User: The target is a putative quinol monooxygenase from Vibrio.

Target sequence: MTTKTVVARIYANSKHTKLVEKSLQKLSQKVLNKEPGVLEYRLHRDSEIPNLYVMIESYENEEAFQHHLNTEHLKIFQKEIEGKLEELSWRELTPV

Starting binder: SIVVQVGGYEVELERDDPNSPYEYKVRRVGDDEDEDLDELIRELIRKFGDLDEEVIRHLIIMLRMIRRR

Expert: All structures and outcomes here are computed rather than measured, with binding changes reflecting how a structure prediction model rates each variant's interface.

User: What does Glu14Ser + Met65Phe do to the binder?

Expert: The modelled interface improves, making this the working design. In the binder's second helix, Met65 lies against the target's Leu74, Gln78 and Leu88; phenylalanine keeps those neighbors and adds Phe77. A broad aromatic ring plausibly suits this largely hydrophobic patch, though the replacement is not isolated. Strand position 14 has no steady target contact either way.

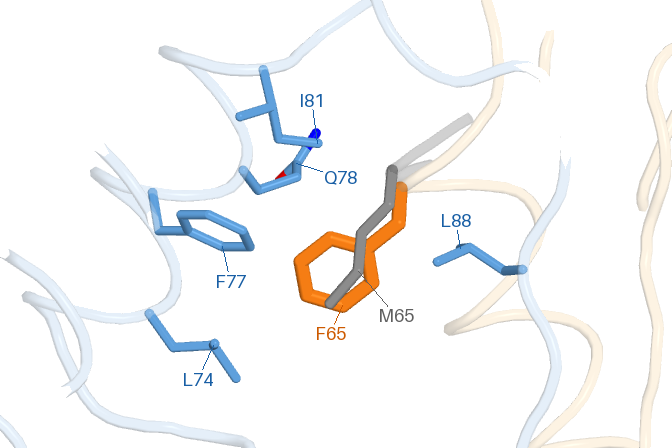
Met65Phe near target Leu74, Phe77, Gln78, Ile81 and Leu88, with the old side chain gray, the new one orange and target residues blue. Here and below, any dashes link polar atoms that lie close in one sampled model; some don't hold up in repeat predictions, and the text doesn't count them.

User: What about Lys25Val + Leu51Val + Phe65Met?

Expert: The modelled interface is about as good as before, so the working design stays. Val25, on the binder's third strand, touches target Glu87 and Ser89 as lysine does, while loop position 51 makes no steady contact. Met65 trades target Phe77 for Ile81, and binder Arg27 gains a salt bridge to Glu87. Methionine thus seems workable in this combination.

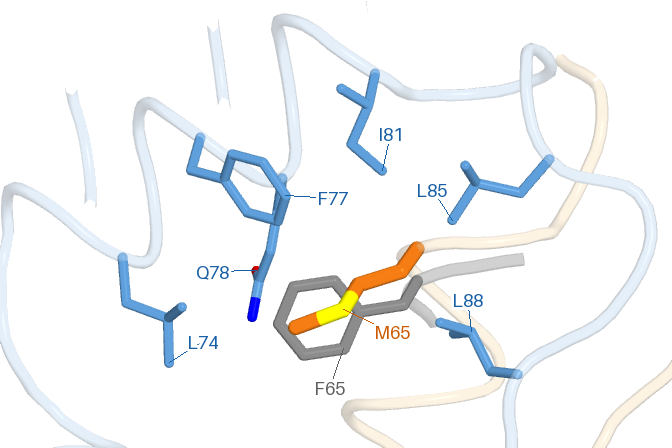
Phe65Met among target Leu74, Phe77, Gln78, Ile81, Leu85 and Leu88.

User: And Met62Leu + Arg64Glu + Arg69Glu?

Expert: Predicted binding is essentially unchanged, and none is kept. On the binder's helix, Leu62 retains target Leu88 and Trp90 but loses Ser89, while Glu64 forms a backbone hydrogen bond to Gln78, which arginine only grazes. At the binder's tip, Glu69 puts a negative charge beside target Glu82. Small gains and losses may cancel.

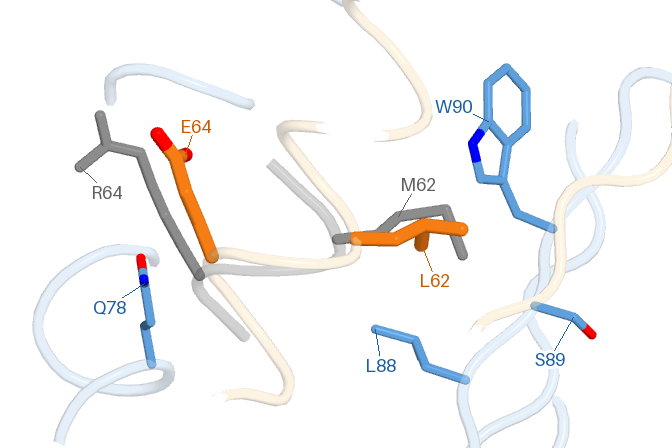
Met62Leu + Arg64Glu with target Gln78, Leu88, Ser89 and Trp90.

User: How does Val26Leu + Phe65Glu + Arg67His fare?

Expert: It is expected to be a much weaker binder and is dropped. Glu65 loses target Leu74 and Phe77, and a carboxylate is probably ill suited to that greasy patch. In the binder's tail, His67 gives up arginine's backbone hydrogen bond with target Gly83 and only brushes Glu82. Strand residue Leu26 preserves the backbone pairing with target Leu88.

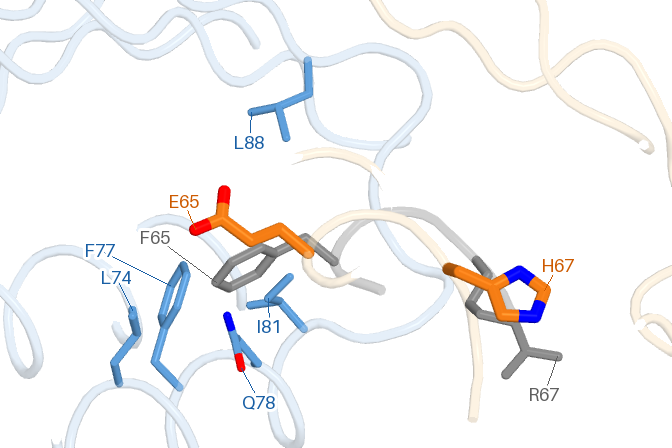
Phe65Glu + Arg67His with target Leu74, Phe77, Gln78, Ile81 and Leu88.

User: What follows from Asp16Glu + Arg27Leu?

Expert: The modelled interface deteriorates sharply, so both are discarded. Binder loop position 16 has no steady target contact, and strand residue Leu27 rests against target Glu87 as arginine does. Losing a positive charge beside that acid could matter, yet binder Lys25 and Arg67 gain salt bridges to Glu87 and Glu82, respectively. The contacts leave this decline unexplained.

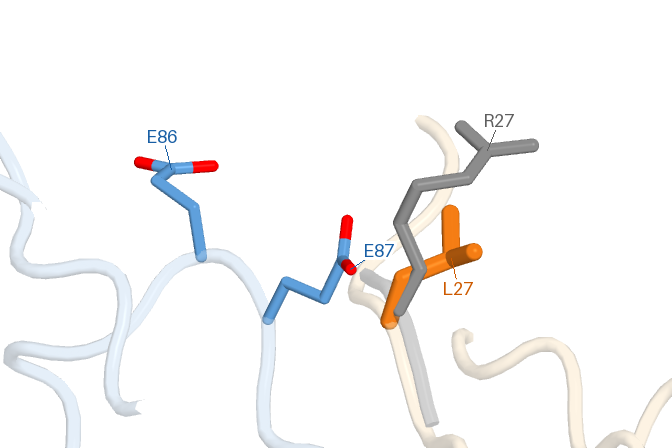
Arg27Leu beside target Glu86 and Glu87.

User: Next is Glu23Gln + Lys25His + Val26His.

Expert: A far weaker binder is expected, and the working design stands. In that design's third strand, Glu23 forms a salt bridge with target Arg91, Lys25 touches Glu87 and Ser89, and Val26 pairs with Leu88. Glutamine removes the charge facing Arg91, and histidine adds bulk at 26. The variant cannot be placed reliably on the target, so its contacts are unknown.

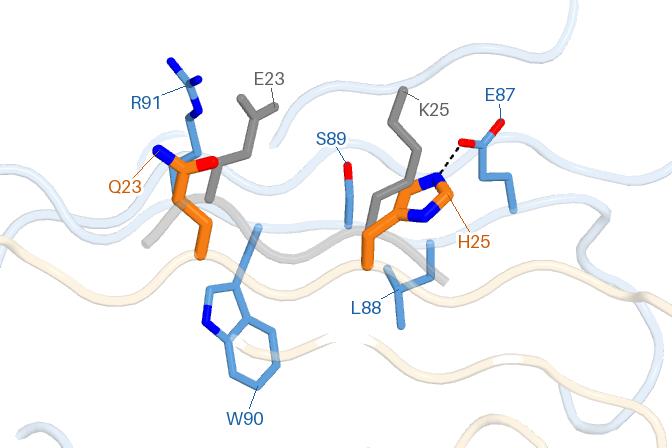
Lys25His + Glu23Gln along target Glu87, Leu88, Ser89, Trp90 and Arg91.

User: What happens with Glu23Tyr + Val26Tyr?

Expert: The modelled interface deteriorates severely, and the pair is rejected. Again no dependable binding arrangement emerges. Tyrosine cannot reproduce Glu23's salt bridge with target Arg91, and a large ring replacing Val26 may crowd the pairing with Leu88. Either could be responsible.

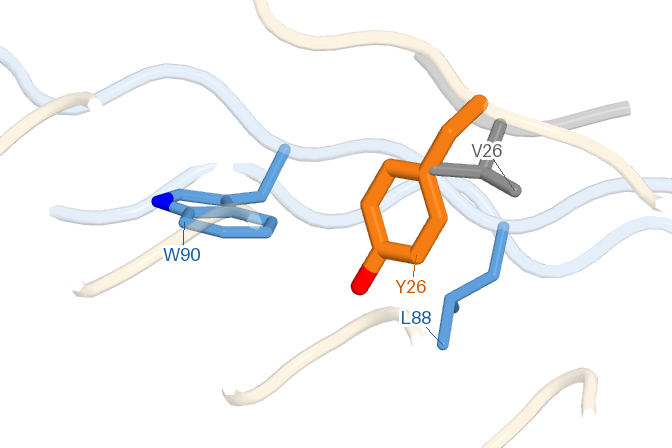
Val26Tyr near target Leu88 and Trp90.

User: And Phe65Ile + Arg67Tyr + Arg68Ile?

Expert: This is expected to bind much more weakly and is set aside. Both tail replacements preserve their contacts with target Gly83, whereas Ile65 loses Leu74 and Phe77, just as glutamate does. I infer that hydrophobicity alone is insufficient at 65 and that reach matters, although the tail could contribute.

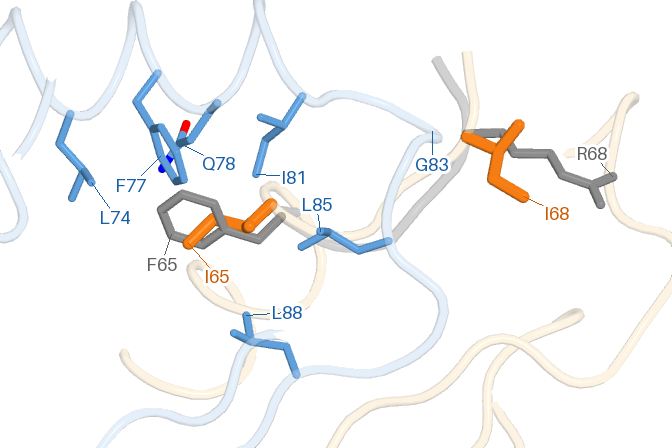
Phe65Ile + Arg68Ile with target Leu74, Phe77, Gln78, Ile81, Gly83, Leu85 and Leu88.

User: What does His58Asn + Met62Ile + Arg67Val give?

Expert: A stronger binder is expected, and all three enter the working design. On the binder's helix, Asn58 still meets target Trp90, and Ile62 keeps methionine's contacts with Leu88, Ser89 and Trp90. Val67 loses the backbone bond to Gly83, only skimming it and Glu82, while binder Arg69 gains a salt bridge with Glu82. That bridge or isoleucine's more rigid shape may help, but their effects cannot be separated.

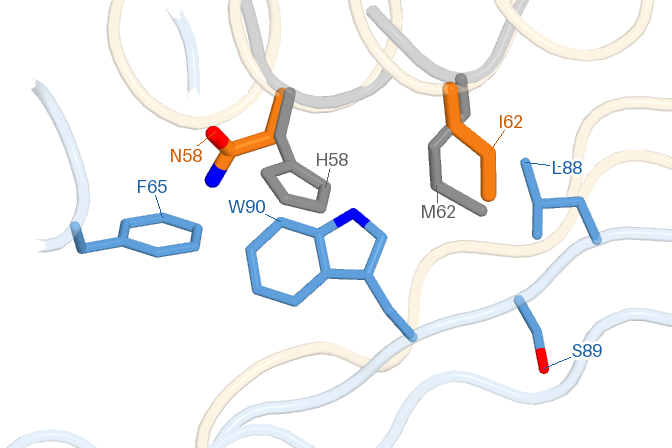
Met62Ile + His58Asn with the target's Phe65, Leu88, Ser89 and Trp90.

User: How about Asp32Gln + Glu54Lys?

Expert: The modelled interface deteriorates, so neither carries forward. Binder Glu54, in the second helix, sits near the like-charged target Glu62, but lysine ends up near the target's Lys4, apparently exchanging one repulsion for another. Loop residue 32 also loses its faint contact with target Gly83.

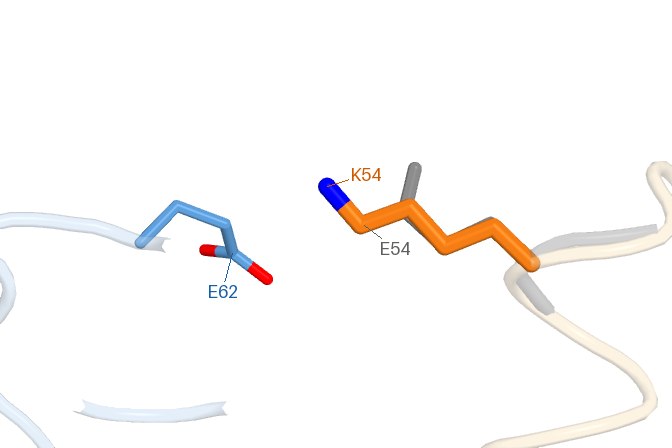
Glu54Lys near target Glu62.

User: What comes of Lys25Val + Ile62Met + Arg68Asn?

Expert: The modelled interface holds roughly level, leaving the working design as it is. All three positions keep their target partners: Glu87 and Ser89 for Val25, Leu88 through Trp90 for Met62, and Gly83 for Asn68. Binder Arg27 gains a salt bridge to Glu87, and binder Phe65 reaches Ile81. The tolerated return to methionine cautions against crediting Ile62 alone for the earlier gain.

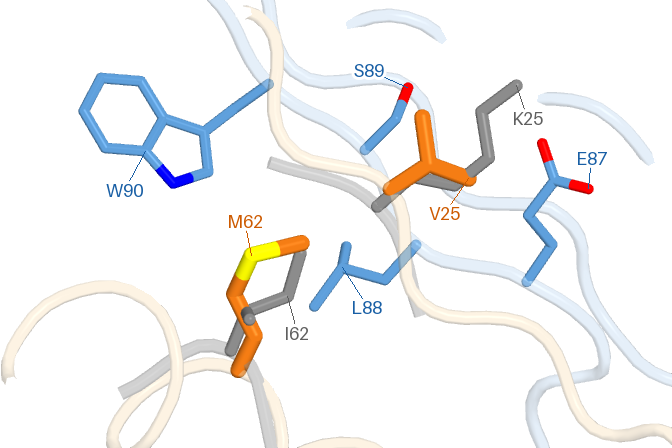
Ile62Met + Lys25Val with target Glu87, Leu88, Ser89 and Trp90.

User: And Asp52Glu + Ile66Val?

Expert: The modelled interface improves, and this becomes the working design. At the end of the binder's helix, Ile66 touches target Leu85 and Glu87; valine instead meets Leu88 and forms a backbone hydrogen bond with Gly83. Binder Arg64 adds a backbone bond to Gln78, and binder Phe65 reaches Ile81. The smaller residue may let the helix settle closer, though Glu52, in a loop without steady target contact, could act indirectly.

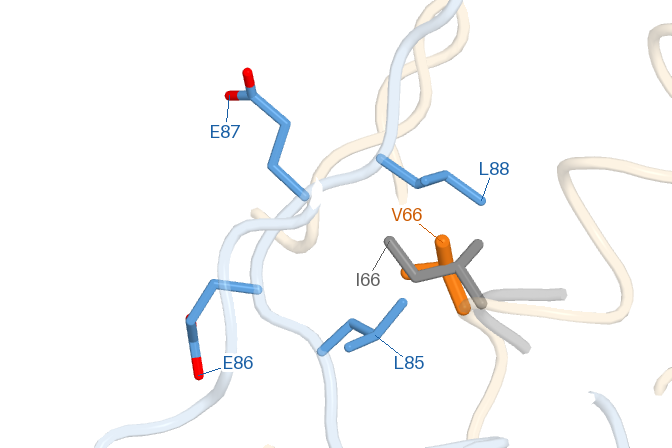
Ile66Val beside target Leu85, Glu86, Glu87 and Leu88.

User: What is the effect of Val26Phe + Ile62Val?

Expert: Expect a much weaker binder; neither is retained. Phe26 still pairs with target Leu88, and Val62 swaps Ser89 for Trp90. Binder Ile61 gains target Leu69, but Arg27 loses Glu87, Arg28 loses its salt bridge with Glu86, and binder Phe65 loses Ile81. Extra bulk at 26 may displace both strand and helix, consistent with the other enlargements there, though none occurs alone.

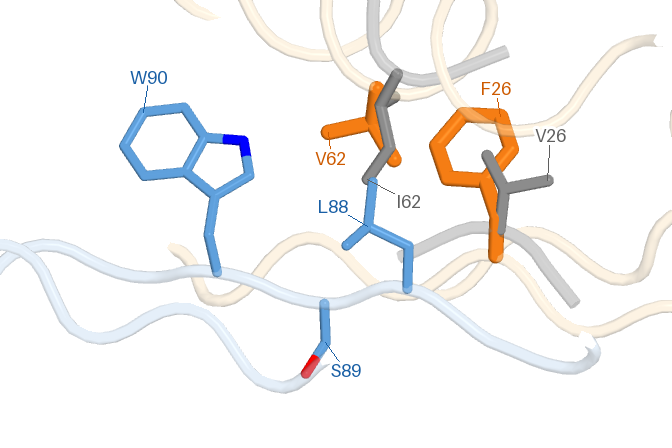
Ile62Val + Val26Phe with target Leu88, Ser89 and Trp90.

User: How does Glu23Asp + Arg28Gln turn out?

Expert: The modelled interface deteriorates greatly, and the working design remains. Asp23 keeps the salt bridge with target Arg91, and binder Ile62 gains Trp90. Farther along the binder's strand, Gln28 keeps the backbone bond to target Glu86 but forfeits the salt bridge. That lost charge pair is a plausible cause, although aspartate's shorter reach may also matter.

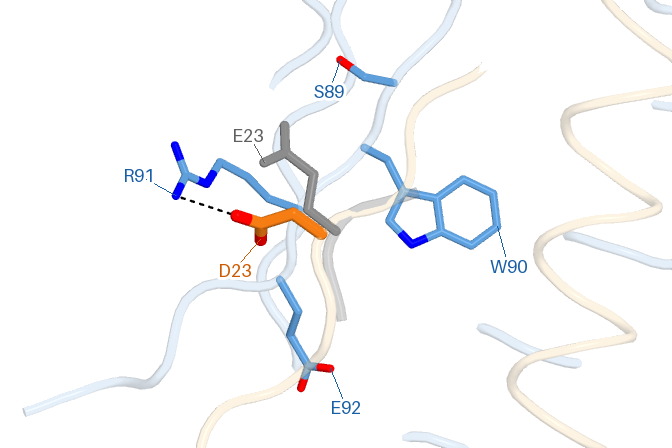
Glu23Asp near target Ser89, Trp90, Arg91 and Glu92.

User: What about Tyr24Leu + Arg28Tyr?

Expert: This is expected to be a weaker binder and is not adopted. Both strand positions keep their backbone bonds, but Leu24 loses tyrosine's side-chain contact with target Trp90, and Tyr28 lacks the Glu86 salt bridge. Binder Ile61 and Ile62 gain Trp90, and Arg68 bonds to the target's Leu85 backbone, evidently without compensating fully.

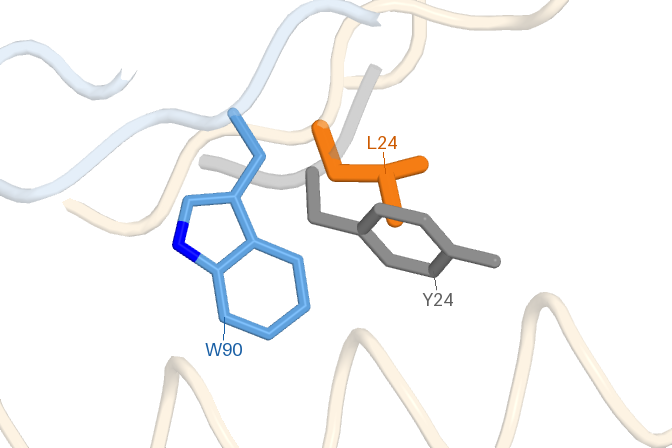
Tyr24Leu beside target Trp90.

User: And Tyr24Gln + Ile62Arg + Phe65Met?

Expert: The modelled interface deteriorates heavily, so all three are left out. Gln24 keeps its contacts with target Trp90, but without an aromatic ring. Arg62 brings a charge against the hydrophobic Leu88 and Trp90, probably a poor match. Met65 loses target Leu74 and Phe77, and Arg64 loses its bond to Gln78. New links from binder Lys25 to Glu87, Arg57 to Gln66 and Ile61 to Leu69 do not make up the difference.

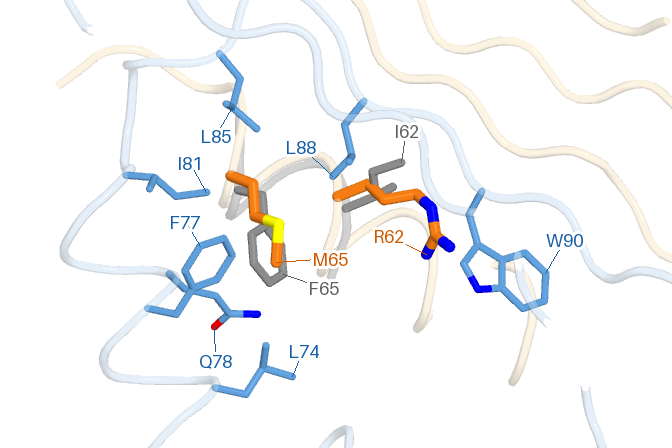
Phe65Met + Ile62Arg with target Leu74, Phe77, Gln78, Ile81, Leu85, Leu88 and Trp90.

User: Which design is best overall?

Expert: The one carrying Glu14Ser + Asp52Glu + His58Asn + Met62Ile + Met65Phe + Ile66Val + Arg67Val. Its interface is confidently predicted, and it is expected to be a much stronger binder than the starting design.

Final binder: SIVVQVGGYEVELSRDDPNSPYEYKVRRVGDDEDEDLDELIRELIRKFGDLEEEVIRNLIIILRFVVRR

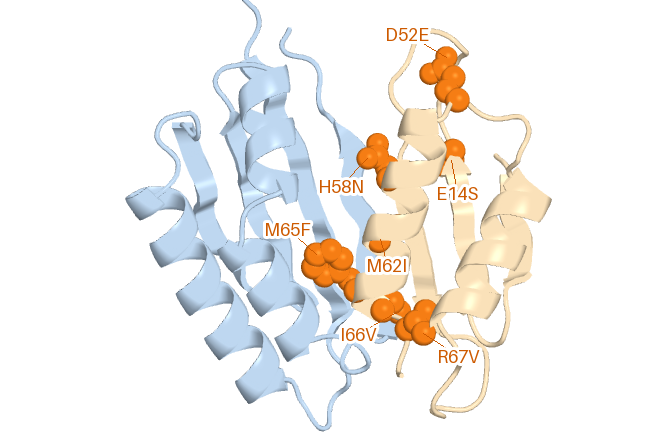
The whole final complex, with the target pale blue, the binder pale orange and side chains that differ from the start as orange spheres.

User: What does this target want from a binder?

Expert: The predictions favor a strand and a helix working together, though grouped replacements make individual preferences tentative. Binder positions 24, 26 and 28 pair through their backbones with target Trp90, Leu88 and Glu86. The favored strand has aromatic Tyr24, compact Val26 and complementary charges: Glu23 facing Arg91, Arg27 beside Glu87, and Arg28 facing Glu86.

On the helix, they favor a medium-sized hydrophobic residue at 62, a small valine at 66, and phenylalanine at 65 to span target Leu74, Phe77, Ile81 and Leu88, with methionine sometimes tolerated. Positions 25 and 68 appear more permissive. The predictions argue against enlarging 26, placing charge at 62 or 65, shortening 65 to isoleucine, reversing the charge at 54, or neutralizing 23, 27 or 28.